# Side Chains at a Helical Interface: a Minibinder on a DUF433 Domain

The target is a bacterial DUF433 domain-containing protein.

Target sequence: MTAELVDAIPLSRDAHGVYRIGGNRVTLDLVVRAFNRGATPEEIAQDFPSLQLPDIYQVIGYYLKHGTELAEYFDRRNREEQQMLEAHREEWSPRGLRERLLARRPNR

Starting binder: DEEDEEDLKEALEHFNKFWKSFKKSSDDDQDLIISVFVQVTEDFADDLLSESVFKSASRYILSKLLSQ

Every structure and every binding effect described here was computed, not observed in an experiment.

## Helix 2 and its neighbor, helix 3

Trial 1 tested L to F at position 32, in the binder's helix 2. Following this substitution, the binder–target complex was predicted to show severely impaired binding, so the starting design stayed the baseline. L32 had nestled against the target's E80, E81 and M84. The model did not settle on a reliable placement for F32, so its contacts can't be read. The likeliest problem is size: a bulky aromatic ring may not fit where leucine did.

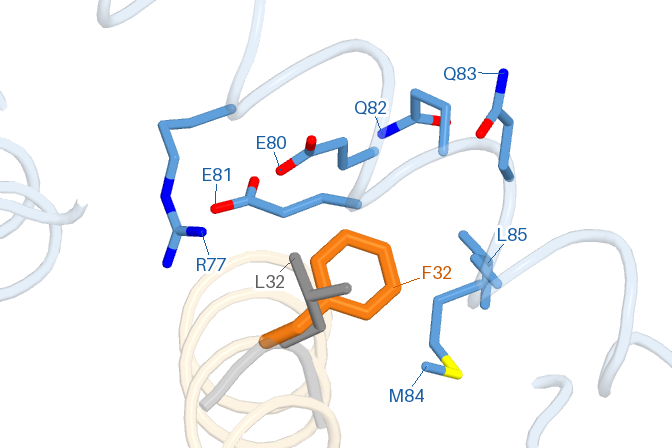
L to F at position 32, with the variant laid onto the earlier design's pose: old side chain gray, new one orange, and target residues including E80, E81 and M84 blue. In every panel, a dashed line is a polar contact in that particular model; the description keeps to bonds found in a majority of the models.

Trial 2 took D to N at position 47, near the end of helix 2. Our model estimated that this left binding about unchanged, and the baseline stood. D47 of the binder had formed a salt bridge with the target's R98; the neutral N47 made only slight contact with R98 and L102. Elsewhere, H14 lost its contacts with W92, while F54 gained one with L97. The D47 salt bridge probably contributed little overall.

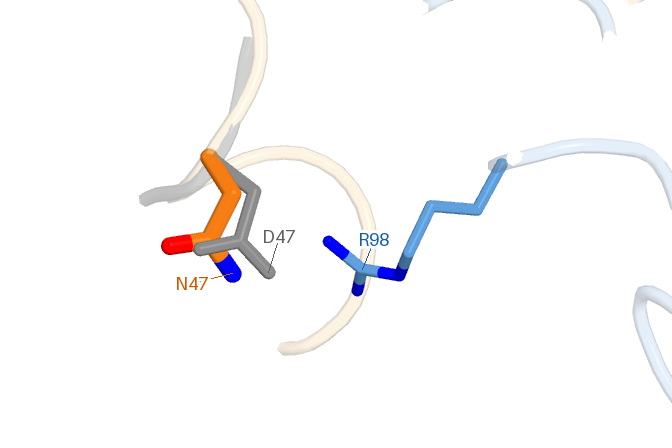
D to N at binder position 47, beside the target's R98.

Trial 3 combined D to E at position 31, in helix 2, with R to E at position 59, in helix 3. Against the running best, the pair was predicted to leave a far poorer binder, and it was not kept. D31 had paired with the target's R20 and R25, and R59 with the target's D47. Neither new side chain was placed reliably. E59 would put a negative charge where a positive one had faced D47, a plausible source of repulsion, but the trial cannot separate the two changes.

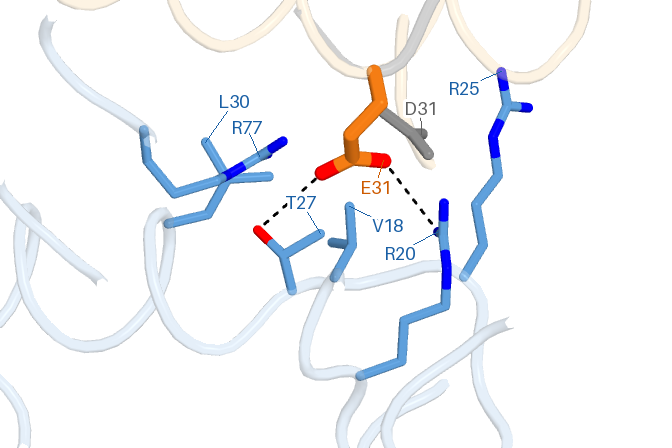
D to E at position 31, with target residues including R20 and R25.

## Helices 1 and 2 along the arginines and leucines

Trial 4 paired A to I at position 11, in helix 1, with Q to K at position 39, in helix 2. For this double variant, we'd expect binding to be stronger than the running best's, and it became the new baseline. A11 had made only marginal contact with the target's L97; I11 lay against L101. Q39 gave up a hydrogen bond to Q82, and K39 rested against R33 instead. The larger greasy side chain at 11 suits a leucine neighbor, though the gain can't be assigned to either substitution.

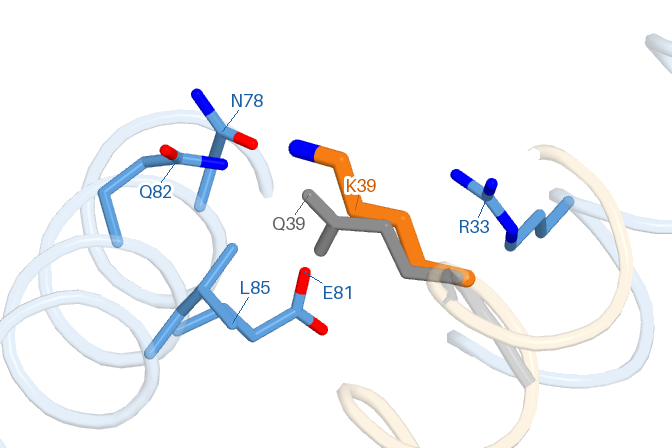
Q to K at position 39, with target residues including R33, E81 and Q82.

Trial 5 changed E to D at position 6, in helix 1, and Q to E at position 30, in helix 2. Following these substitutions, the complex was predicted to show impaired binding, and the baseline held. D6 kept its contact with the target's R104. Q30 had hydrogen-bonded to R25, and E30 formed a salt bridge with it. That apparent gain came with lost contacts from K17 to E91, S21 to W92 and F22 to R25, which may have outweighed it.

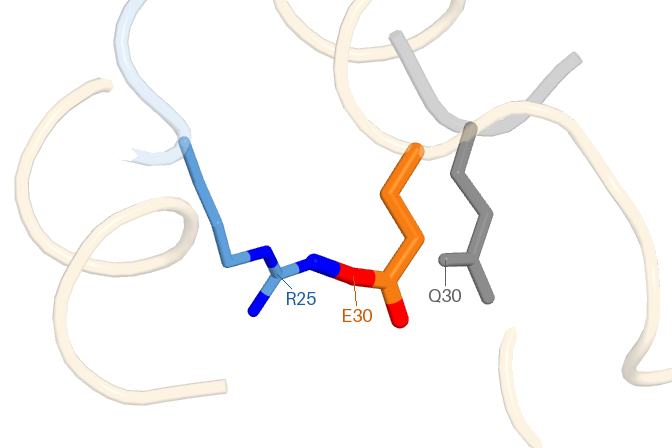
Q to E at position 30, beside the target's R25.

Trial 6 made D to V at position 7 and E to A at position 10, both in helix 1. Our model estimated that the pair left binding about the same, so nothing was carried forward. V7 stayed against the target's L101 but lost salt bridges to R104 and R105; A10 lost those to R100 and R104 and kept only faint contacts. Meanwhile, E6 paired with R104 and E13 with R100. Neighboring acids may thus have compensated for the missing charges.

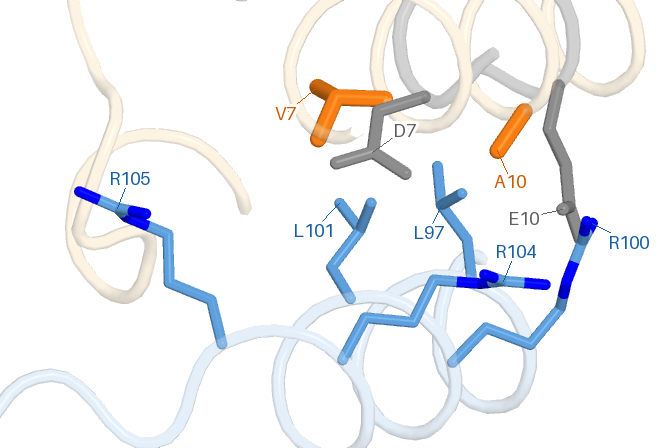
D to V at position 7 and E to A at position 10, with the target's L97, R100, L101, R104 and R105.

Trial 7 joined E to M at position 10 with F to R at position 18, both in helix 1. Against the running best, this was predicted to leave a binder of about equal quality, and the baseline remained. M10 traded its salt bridges for contact with L97, R100 and L101. F18 had lain against W92; R18 kept that contact, touched E91 and hydrogen-bonded to E91's backbone. Arginine's long side chain can plausibly serve here, but its effect is tangled with that of M10.

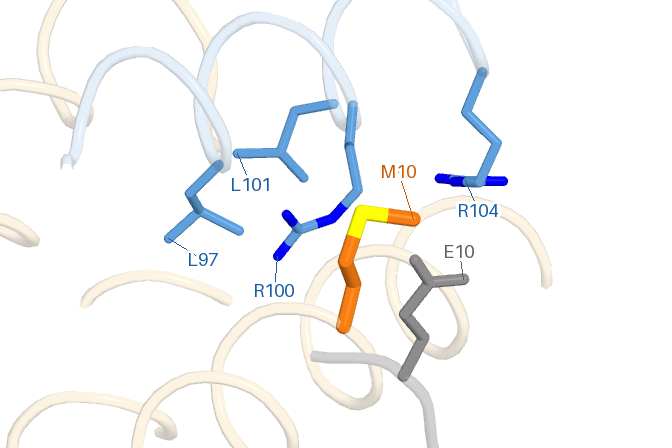
E to M at position 10, with the target's L97, R100, L101 and R104.

Trial 8 put E to Q at position 3, near the start of helix 1, together with Q to E at position 30. For this variant, we'd expect binding to be weaker than the running best's, and it was dropped. Q3 still touched the target's R105, and now R104, but without E3's salt bridge or backbone hydrogen bond to R105. E30 again exchanged a hydrogen bond with R25 for a salt bridge. Losing negative charge beside arginines may have hurt, although position 30 changed too.

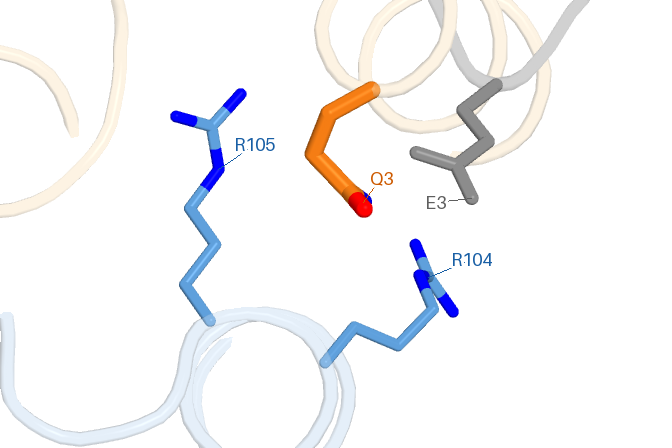
E to Q at position 3, with the old binder laid onto the new pose, near the target's R104 and R105.

## The start of helix 1 and the outer side of helix 2

Trial 9 isolated position 3 with E to D. Following this substitution, the complex was predicted to show essentially unchanged binding, and the baseline stayed. D3 kept the backbone hydrogen bond to the target's R105 and lay against R104, though the salt bridge with R105 was gone. Aspartate is still an acid among arginines, which may be why so little changed.

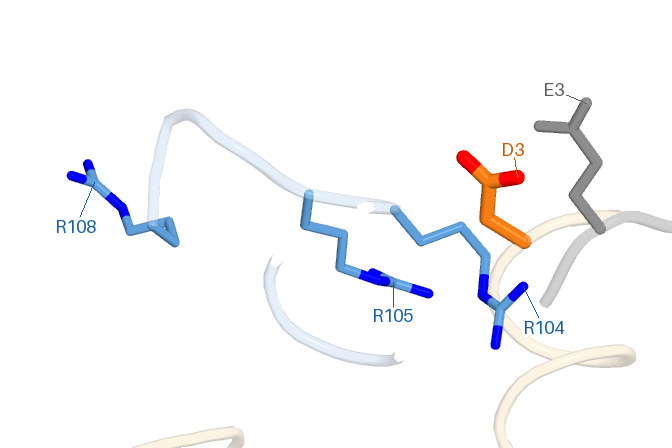
E to D at position 3, with the target's R104, R105 and R108.

Trial 10 combined K to E at position 39, in helix 2, with L to F at position 62, in helix 3. Our model estimated that binding stayed about the same, so the baseline was unchanged. E39 gained a salt bridge with the target's R33 and a hydrogen bond to Q82, but sat near the similarly charged E81. F62 reached the target's F48, where L62 had only grazed D47. Attraction and repulsion around E39 may roughly have offset each other.

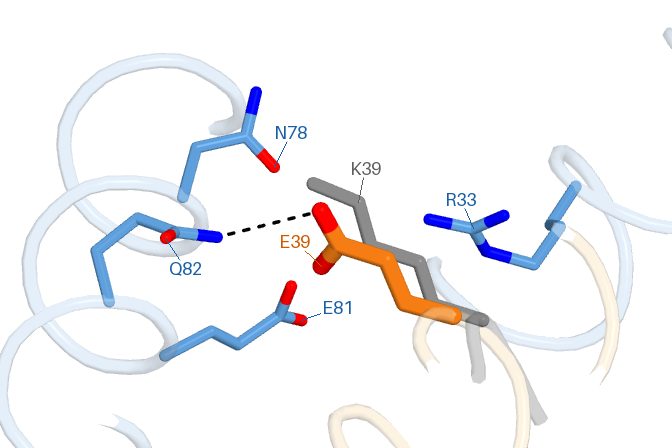
K to E at position 39, with the target's R33, N78, E81 and Q82.

## Helix 1 by W92, helix 2 by L30

Trial 11 made H to F at position 14, in helix 1, and S to L at position 35, in helix 2. Against the running best, the pair was predicted to leave a better binder, and it became the new baseline. H14 had touched only P94; F14 reached W92, S93, P94 and L97. S35 lost a hydrogen bond to E81, while L35 lay against D29, L30 and E81, and its backbone hydrogen-bonded to R33. Added nonpolar contact is the likely benefit, shared between two substitutions that were never separated.

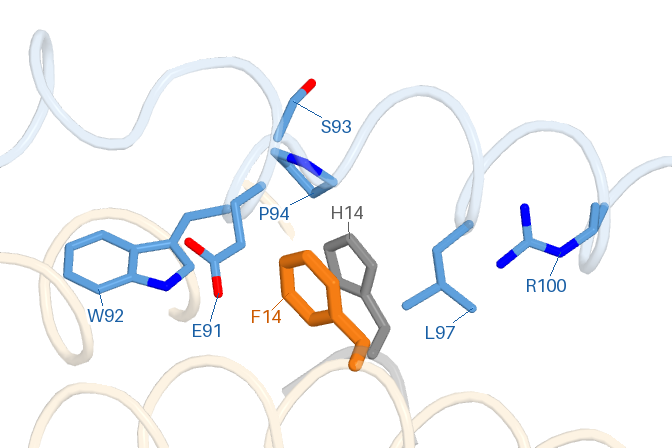
H to F at position 14, with target residues including W92, P94 and L97.

Trial 12 tried I to M at position 34, in helix 2. For this variant, we'd expect binding to be weaker than the running best's, and I34 was retained. Both side chains rested against the target's L30, so the contacts don't explain the drop. Methionine's more flexible chain may simply fit less well.

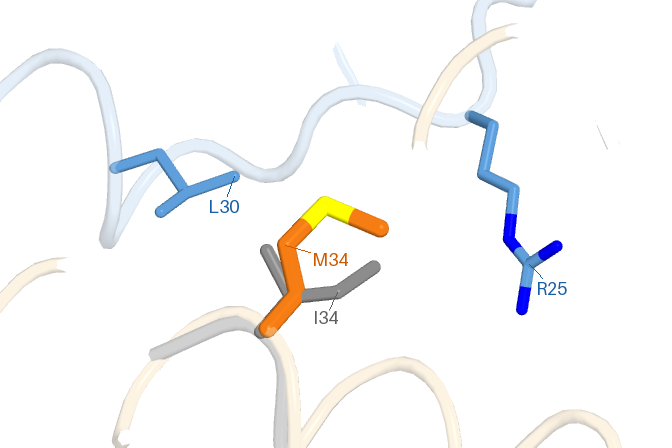
I to M at position 34, with the target's R25 and L30.

Trial 13 paired E to M at position 10 with K to L at position 39. Following these substitutions, the complex was predicted to show impaired binding, and the baseline held. M10 touched L97, R100, L101 and R104 but lost E10's salt bridges to both arginines. L39 made firmer contact with R33 and E81 than K39 had. Two charged side chains had become nonpolar in charged surroundings, a plausible cost that can't be divided between them.

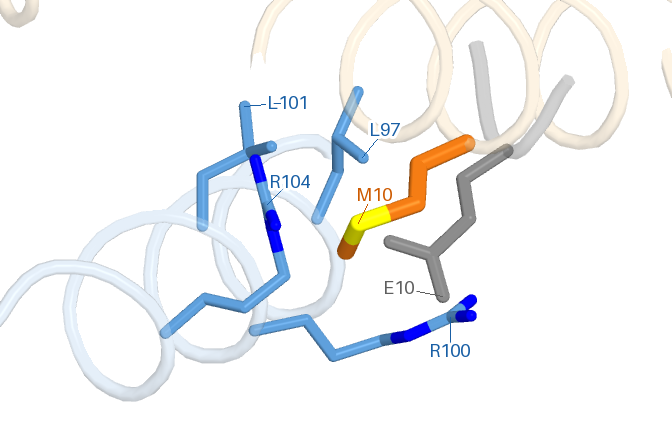
E to M at position 10, with the target's L97, R100, L101 and R104, in the design carrying F14 and L35.

## Helix 1 between the arginines and W92

Trial 14 tested E to D at position 10 alone. Our model estimated that it boosted binding, and D10 joined the baseline. D10 kept the salt bridges to the target's R100 and R104 and lay closer against R100. I11 shifted from L101 to L97, and K17's backbone gained a hydrogen bond to W92. The shorter acid may fit better while preserving the charge pairing.

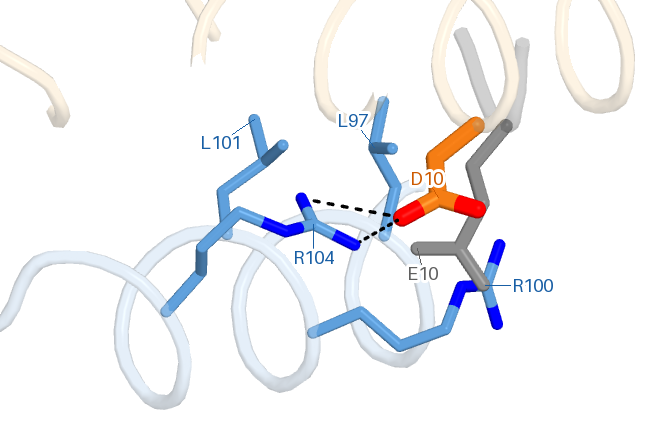
E to D at position 10, with the target's L97, R100, L101 and R104.

Trial 15 placed P for F at position 18, within helix 1. Against the running best, F to P at position 18 was predicted to leave a far poorer binder, and F18 stayed. P18 still touched the target's W92, but backbone hydrogen bonds from E3 to R105 and from K17 to W92 disappeared. Proline commonly disrupts helices, so the damage probably lies in the backbone more than in the local contact.

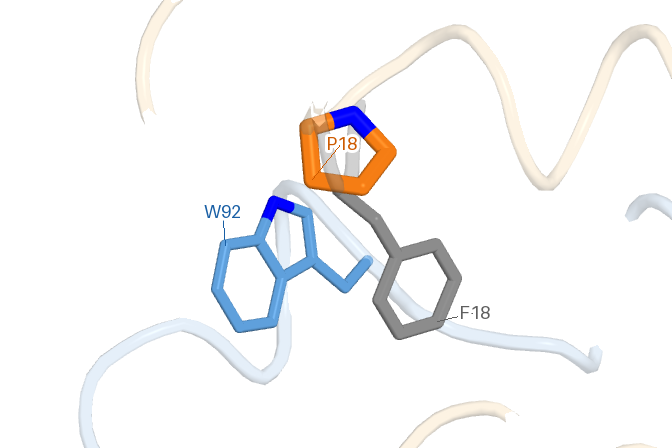
F to P at position 18, beside the target's W92.

Trial 16 repeated F to P at position 18 and added K for R at position 59, in helix 3. For this double variant, we'd expect binding to be far weaker than the running best's, and the baseline was kept. K59 preserved the salt bridge with the target's D47, as its positive charge would suggest. Since P18 alone had a similarly large predicted cost, the effect of K59 remains unknown.

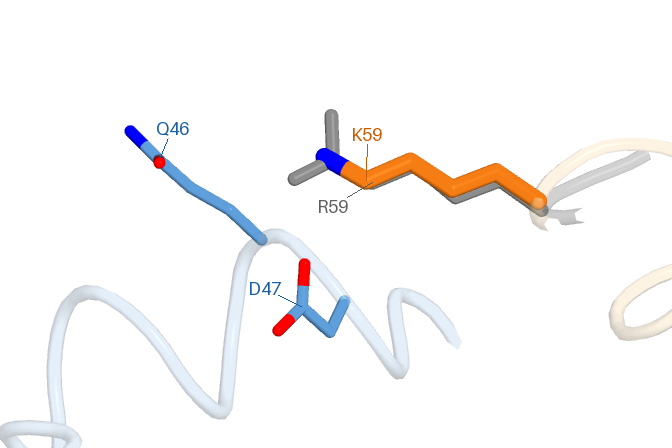
R to K at position 59, with the target's Q46 and D47.

The overall best was therefore the trial 14 design, carrying D10, I11, F14, L35 and K39. It was predicted to bind far better than the starting binder.

Final binder: DEEDEEDLKDILEFFNKFWKSFKKSSDDDQDLIILVFVKVTEDFADDLLSESVFKSASRYILSKLLSQ

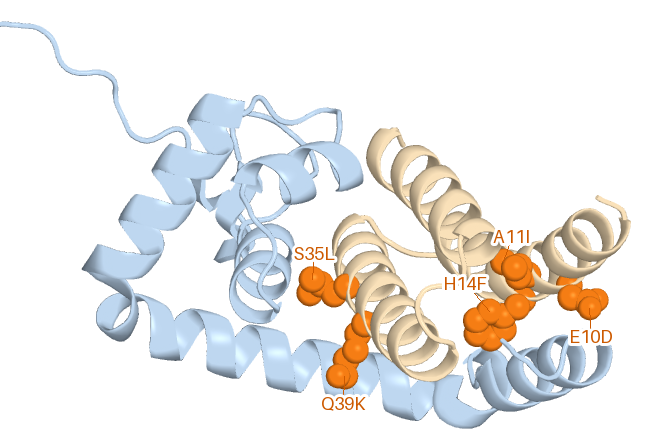
The whole final complex, with the target pale blue, the binder pale orange and side chains that differ from the start shown as orange spheres.

## What this target wants from a binder

The predictions favor an acidic helix 1 facing the target's R100, R104, R105 and R108. Aspartate did best at position 10; nonpolar replacements there ranged from neutral to harmful, always alongside another change. At position 3, either acid served.

Nonpolar side chains suit the ground between: I11 near L97, F14 around W92 and P94, and L35 by L30, though I11 and F14 were each tested with a partner. On helix 2, L32 and I34 are best left alone, since F32 and M34 were both predicted to weaken binding. Q30 also looks preferable to glutamate, which fared worse in two paired trials.

Proline at position 18 is the clearest thing to avoid. A positive charge at position 59 makes sense opposite the target's D47, but no trial isolated it. Position 39 offers no simple rule, and a new salt bridge alone did not guarantee a better prediction.